Q: The target is the bacterial sulfoxide reductase catalytic subunit YedY: MHKLTKLNTPIFWAEGHPGSLKRENWQIEVSGSCEKPGIFTWENLLALPQKEVKGRLTSVTRWSVEGFWQGIPLSKILQAVAVKENCRYIRFWSINKIYDTSIPIEIANKEKSLLAYSFDGELLTEDYGGPIRAFIPYLWGYKSAKSVVAIELMDYYVPGFWEKRGYTDSGEIEAGPCRDLNDGGKIKYIPDGEVLKFN

The starting binder is a nanobody: EVQLVESGGGLVQAGESLRLSCAASGSIGSIIMMGWYRQPPGKQREGVAAIFVDDYTLYAESVKGRFAISKANAKNTVYLQMNSLRPEDTAVYYCKVLDRGFDYWGQGTQVTVSS

The two are predicted to dock like this:
Amino acid sequence: MHKLTKLNTPIFWAEGHPGSLKRENWQIEVSGSCEKPGIFTWENLLALPQKEVKGRLTSVTRWSVEGFWQGIPLSKILQAVAVKENCRYIRFWSINKIYDTSIPIEIANKEKSLLAYSFDGELLTEDYGGPIRAFIPYLWGYKSAKSVVAIELMDYYVPGFWEKRGYTDSGEIEAGPCRDLNDGGKIKYIPDGEVLKFN
Amino acid sequence: EVQLVESGGGLVQAGESLRLSCAASGSIGSIIMMGWYRQPPGKQREGVAAIFVDDYTLYAESVKGRFAISKANAKNTVYLQMNSLRPEDTAVYYCKVLDRGFDYWGQGTQVTVSS
Repeated sequence: MHKLTKLNTPIFWAEGHPGSLKRENWQIEVSGSCEKPGIFTWENLLALPQKEVKGRLTSVTRWSVEGFWQGIPLSKILQAVAVKENCRYIRFWSINKIYDTSIPIEIANKEKSLLAYSFDGELLTEDYGGPIRAFIPYLWGYKSAKSVVAIELMDYYVPGFWEKRGYTDSGEIEAGPCRDLNDGGKIKYIPDGEVLKFN
Repeated sequence: EVQLVESGGGLVQAGESLRLSCAASGSIGSIIMMGWYRQPPGKQREGVAAIFVDDYTLYAESVKGRFAISKANAKNTVYLQMNSLRPEDTAVYYCKVLDRGFDYWGQGTQVTVSS
């Protein structure tokens, strides 16, 4: 049983479900405001620098889960494609090519922002956004797109799947009650912004 | 606050159909998504189908082509039409409503599909 499953992490995939798609065949296309657009094969991705961060995925529906996420810093993706100075936003597309979401380039360059493939030493399953997902602990979980297949680099903002349906464009975490899945779902209070500790 | 009432569960034979209903009441006005989840015996709760405020729909692969989700906005009600039922569809089915900032769950309704 995957560690996220043991923590009773909710399963919902507006992003589509990759099914039995093998990791070694996974590709991410990067395009837009960059000098070196192209396709990262799974092998290409794993040749980039890897990082482990301790971070919390926090849902706008008021649950959160913390652990050690391993992946590729988004800043290293941006460097590899030679992102242009005019790039303001990064847009993730999930496997169904219907789910998308965009974040400011400044957030993508932050230390904990990853294309993540592992949680607490276990590869992400398809239910949790495997083989690889965005992990943006600074913002609501809908910014952490599951099963990413494309990244667009843009000089303007585009509202994505959830934003068009009523969630904020910024995805900024708002203070209030939140179920801590690392503590049996006990309700605790989170501050505005990245959840580093409970109030 | 939103309150959810599920109905329509029961015992059926394989190949038959059932229709589940979930009526939402209370402070209704910000519903983004209505959906159905299920928990098979001894398994984790899993998503089945969802319908969004803009009528976009999603289905689990295991139910595509057999199940259809719909809603009646005037009644704040979501439906799940379950056709060609199989023993593996046996589960407690839960209604979920996604409001801005919170999710609400029904108490669940049992669906049992016998050989």

How does it sit on the target?

A: Every structure and outcome here is computed, with no experimental check. Numbering runs sequentially along each chain, not by an antibody scheme.

In the binder's CDR2, F52 lies against target F12, F161, W162 and R165, while D54 forms a salt bridge with that arginine. From CDR1, I32 meets target W162 and Y167. CDR3 reaches target T61, R62, W162 and G166, and binder M33, Y37 and A50 gather around target F12.

Q: The first trial is F52→L/F102→G. Binder F52 has the contacts just described, and F102 rests on target R62. Does the pair tend to improve or spoil binding?

A: It is predicted to do neither, so the start remains the working design. L52 keeps target F161, W162 and R165 but loses F12, and G102 has no lasting contact. Binder M33 and L98 also lose target F12 and W162, respectively. Apparently neither binder ring is essential.

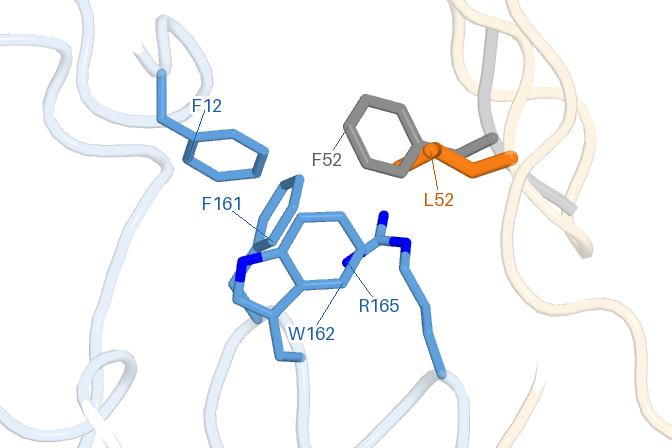
F52→L beside target F12, F161, W162 and R165, with the old side chain gray, the new one orange and target residues blue. These views use one predicted model apiece and draw its polar contacts as dashes; the text counts only contacts that most of the models share.

Q: Does F52→K, at that same largely aromatic patch, give better affinity than the working design has?

A: No, predicted affinity is far poorer, and no reliable pose emerges. Unlike leucine, lysine brings a positive charge among the target's rings and beside its R165, which is probably costly. F52 stays.

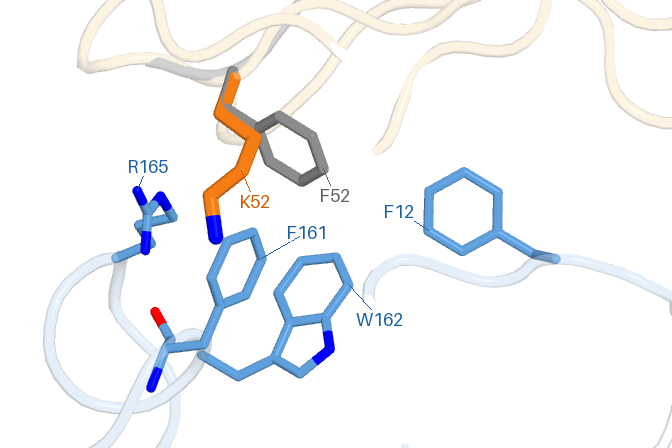
F52→K laid onto the earlier pose, with target F12, F161, W162 and R165.

Q: In V53→A/L98→K/R100→H, the valine touches target R165, the leucine meets target T61 and W162, and the arginine hydrogen-bonds to the backbone of target G166. Does binding get worse or better?

A: Worse, the prediction says, so none is kept. A53 loses steady contact, K98 retains only target W162, and H100 just grazes target G166. Binder Y37 and W105 pick up target P10, while F52 leaves target F12. Lost nonpolar contact or the missing hydrogen bond could be responsible.

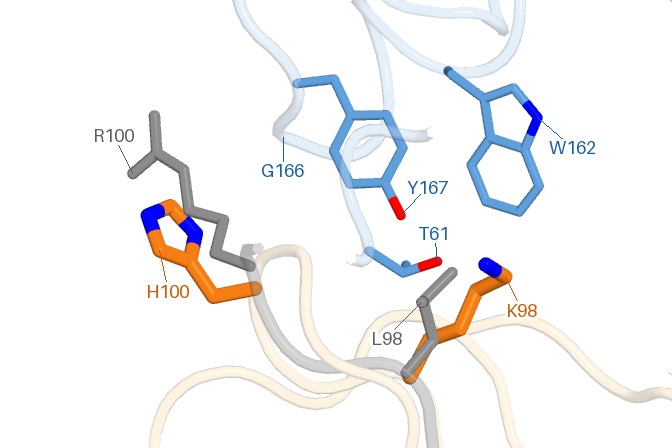
L98→K/R100→H with target T61, W162, G166 and Y167.

Q: R100→L/G101→H replaces that same arginine and a glycine that skims target V60, T61, R62 and Y167. Would you expect it to help the binder engage?

A: Yes, it is expected to help, and both mutations enter the working design. L100 lies against target G166 and Y167, while H101 only brushes target V60, T61 and R62. Binder M33 and F52 lose target F12, and D54 keeps its salt bridge with less close contact. Leucine's fit against the tyrosine ring may explain the gain, though histidine's share cannot be separated.

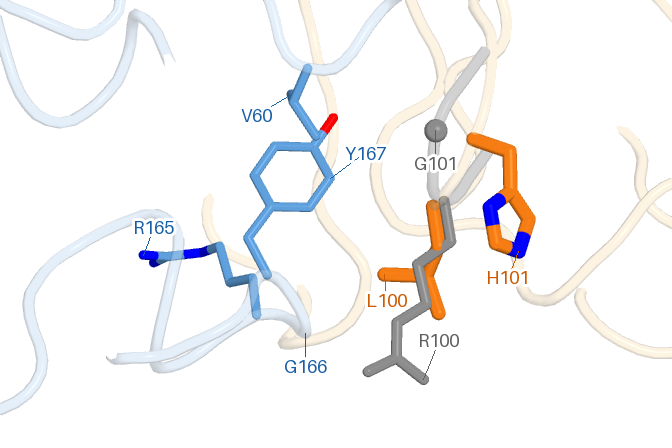
R100→L/G101→H with target V60, R165, G166 and Y167.

Q: Binder L58 now touches target F12 and A14, and L98 touches target W162. Does L58→F/L98→W tend to improve or spoil binding?

A: It is predicted to spoil it badly, leaving no dependable pose, so both leucines stay. One or both rings may be too bulky for the space.

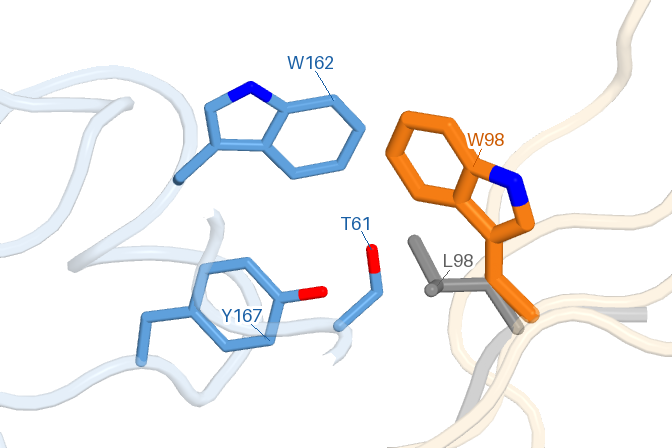
L98→W with target T61, W162 and Y167.

Q: Binder D103 hardly reaches target T61. Does D103→M give better affinity?

A: No, computed affinity is about equal, and D103 stays. M103 settles against target T61, and binder M33 and F52 regain target F12. Added contact does not necessarily make a better design.

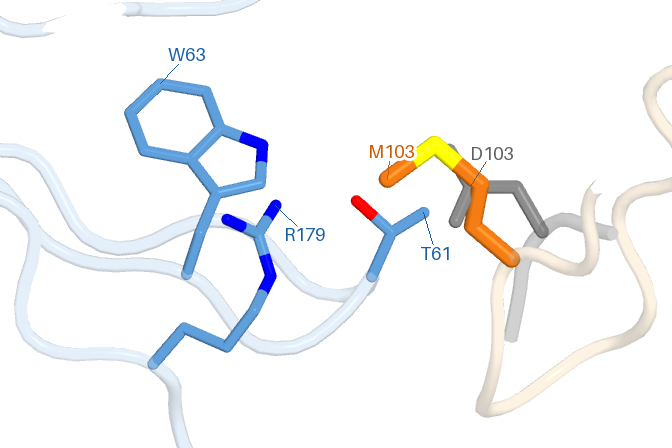
D103→M with target T61, W63 and R179.

Q: In F52→Y/V53→D/L98→F, the old residues touch the target's F161/W162/R165 patch, its R165 and its W162, respectively. Does binding get worse or better?

A: Much worse, as modelled, and the set is dropped. Y52 meets target A14, F161 and W162, D53 forms a salt bridge with target R165, and F98 touches target T61 and W162. Binder L100 gains contacts too, including a backbone hydrogen bond to target Y167. However, binder I32, Y56 and F102 lose target Y167, F161 and R62, respectively, so the local gains may come at the expense of the wider fit.

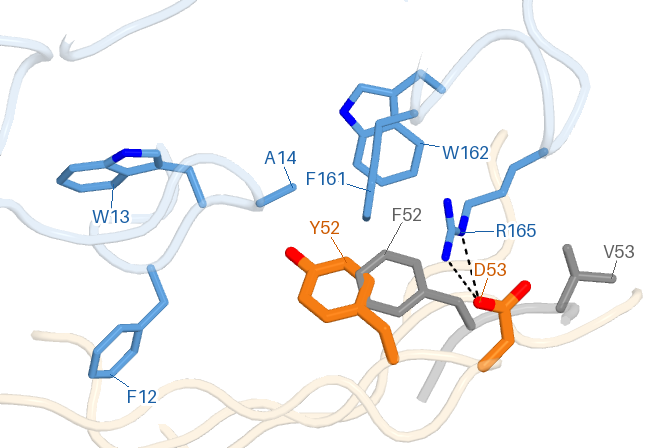
F52→Y/V53→D with target F12, A14, F161, W162 and R165.

Q: Would you expect L98→I/L100→M/D103→H to help engagement? The leucines cover target W162, G166 and Y167, and the aspartate grazes target T61.

A: No, it is expected to hinder it greatly, so the working design stands. Binder I98 touches target F12 instead of W162, and M100 merely skims target V60. H103 rests on and hydrogen-bonds to target T61, and binder Q44 bonds to target K6, but such gains apparently cannot replace what the leucines provide.

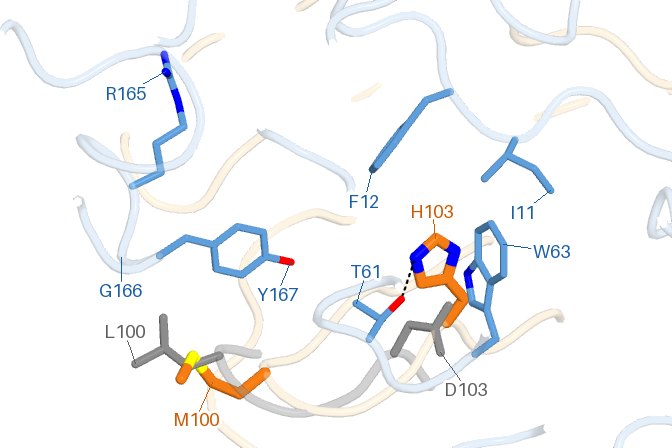
L100→M/D103→H with target F12, T61, W63, G166 and Y167.

Q: F52→Y/F102→Q changes the ring on target F161, W162 and R165 and the ring on target R62. Does it tend to improve or spoil binding?

A: It tends to spoil predicted binding, and neither is kept. Y52 holds the same partners, while Q102 leaves target R62 for a faint touch on T61. That loss is a doubtful explanation, since glycine at binder position 102 is tolerated in the first trial. The contacts do not settle the cause.

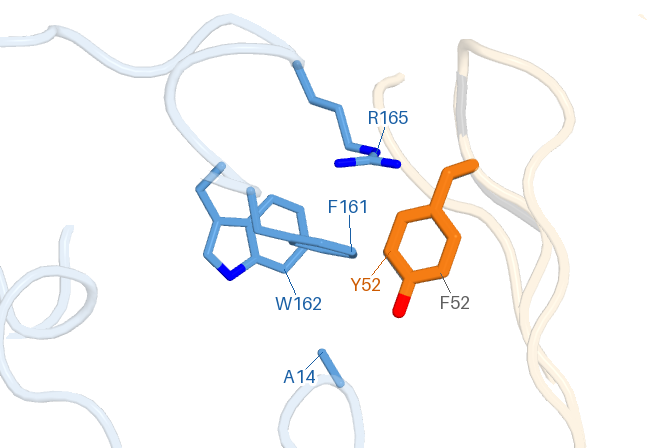
F52→Y with target A14, F161, W162 and R165.

Q: L98→A/L100→V shortens the leucine on target W162 and the one on target G166 and Y167. Does it give better affinity?

A: No, modelled affinity is poorer, so the leucines remain. A98 makes no lasting contact, and V100 only brushes target V60, G166 and Y167. The shorter side chains probably fail to reach across the target's rings.

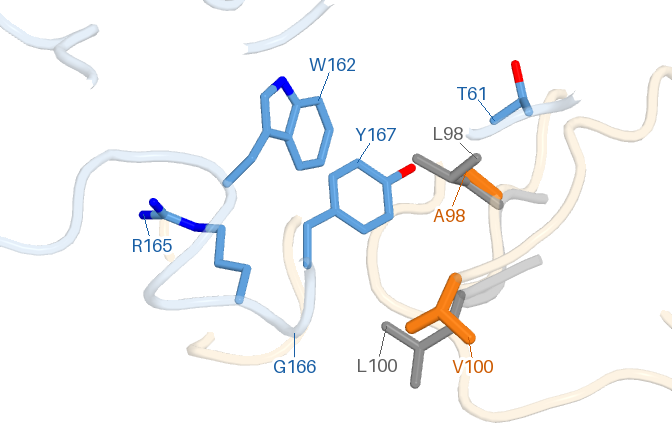
L98→A/L100→V with target T61, W162, G166 and Y167.

Q: Binder D54 forms the salt bridge with target R165. Does binding get worse or better with D54→Y?

A: Far worse, by prediction, with no trustworthy pose, so D54 stays. This mutation comes alone, which ties the effect to this position. Tyrosine removes the negative charge and adds bulk, and either could disrupt the pairing with arginine.

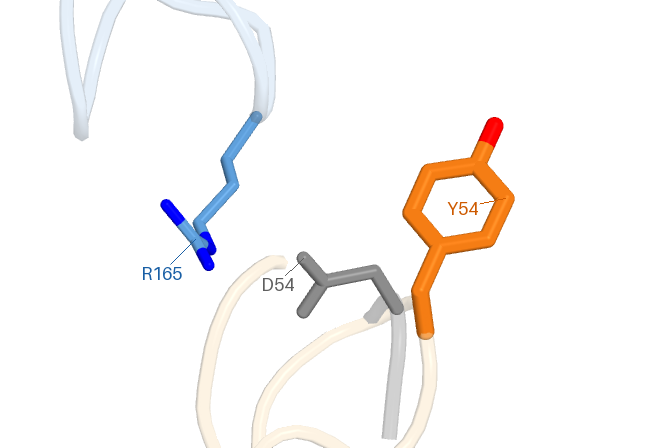
D54→Y laid onto the earlier pose, with target R165.

Q: D54→E/L100→I/H101→V alters that salt bridge, the leucine on target G166 and Y167, and the histidine skimming target V60, T61 and R62. Would you expect it to help engagement?

A: No, it is expected to hinder it severely, and none is carried forward. No convincing pose appears, although glutamate keeps the charge and isoleucine stays nonpolar. Side-chain length and branching may therefore matter, but losing the histidine could contribute too.

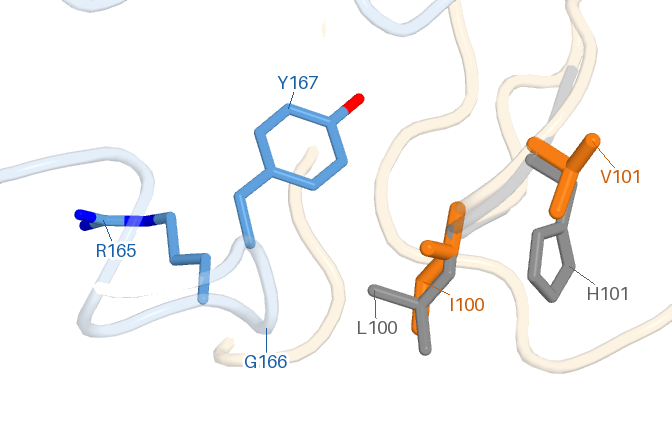
L100→I/H101→V with target R165, G166 and Y167.

Q: Binder Y56 leans on target I98 and F161. Does Y56→L tend to improve or spoil binding?

A: It is predicted to improve it, and L56 joins the working design. Leucine keeps target F161 and gives up target I98. A smaller nonpolar side chain may sit more comfortably against the phenylalanine, though the contacts alone do not explain the gain.

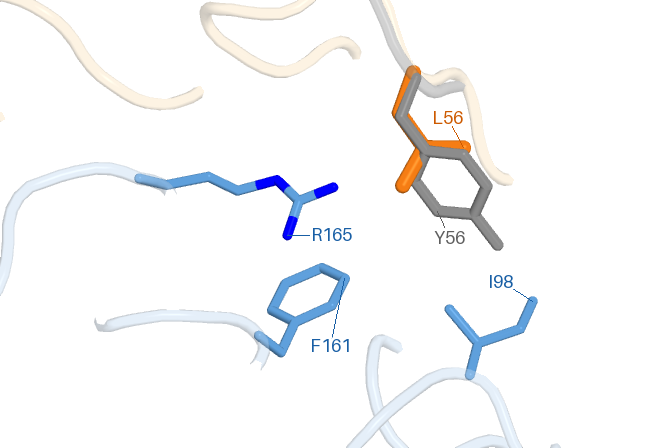
Y56→L with target I98, F161 and R165.

Q: In I32→V/D54→S/Y59→S, the isoleucine touches target W162 and Y167, the aspartate pairs with target R165, and the tyrosine grazes target W13. Does the set give better affinity?

A: No, computed affinity is far poorer, with no reliable pose, and the working design is unchanged. Serine cannot form the salt bridge, a plausible cause, although the other two mutations may add to the damage.

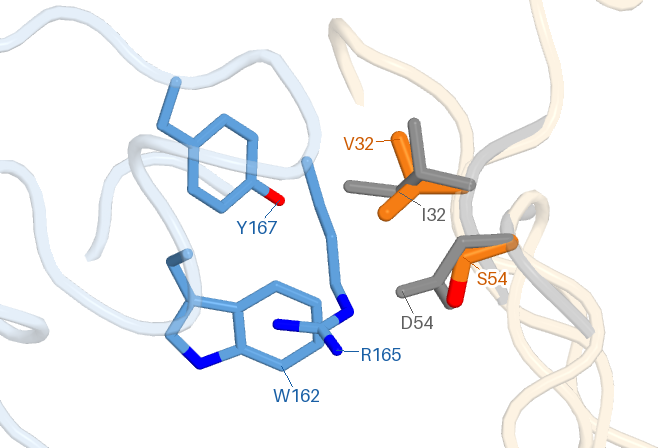
I32→V/D54→S laid onto the earlier pose, with target W162, R165 and Y167.

Q: Binder S30 has no steady target contact, F52 sits on target F161, W162 and R165, and D103 just reaches target T61. Does binding get worse or better with S30→R/F52→Y/D103→E?

A: Better, the prediction says, and all three are kept. R30 still has no steady partner, Y52 retains the same ones, and E103 rests more fully on target T61. Glutamate's reach may help, but methionine makes that contact without benefit, and Y52 also appears in two losing trials. No single mutation can take the credit.

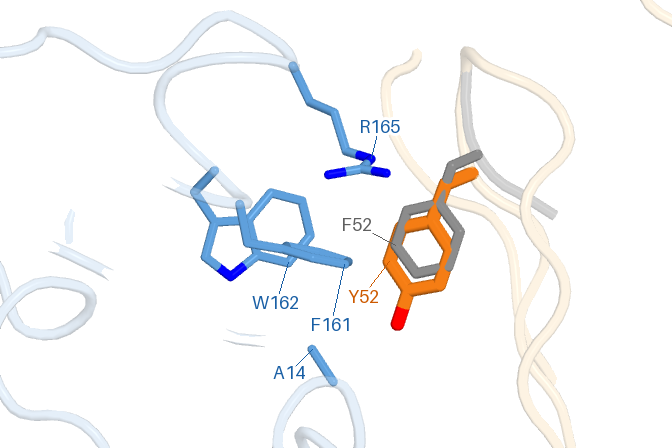
F52→Y among target A14, F161, W162 and R165.

Q: Which design is best overall?

A: The one carrying S30→R/F52→Y/Y56→L/R100→L/G101→H/D103→E: EVQLVESGGGLVQAGESLRLSCAASGSIGRIIMMGWYRQPPGKQREGVAAIYVDDLTLYAESVKGRFAISKANAKNTVYLQMNSLRPEDTAVYYCKVLDLHFEYWGQGTQVTVSS

It is predicted to bind far better than the start, with a confidently modelled interface. Beyond the central contacts, binder Q44 hydrogen-bonds to target Y128, K96 lies against target F12, and L58 touches target A14.

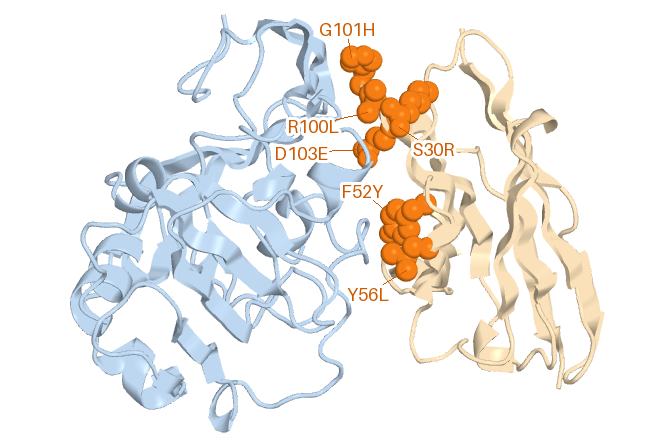
The final complex, with the target pale blue, the binder pale orange and side chains that differ from the start as orange spheres.

Q: What does this target want from a binder?

A: The predictions favor closely fitted, mostly nonpolar side chains over target F161, W162 and Y167, plus a salt bridge to target R165. On the binder, that means aspartate at 54, phenylalanine or tyrosine at 52 (leucine seems tolerable), and leucines at 56, 98 and 100, supported by I32 and V53. The evidence for D54 and L56 includes single mutations, whereas that for 32, 53, 98 and 100 comes only from combined ones. Positions 102 and 103, near target R62 and T61, show less clear preferences.

The predictions argue against lysine at 52, against replacing D54, and against shrinking, enlarging or reshaping L98 or L100. They also give little reason to chase a new hydrogen bond or salt bridge if it costs contact with the target's aromatic patch.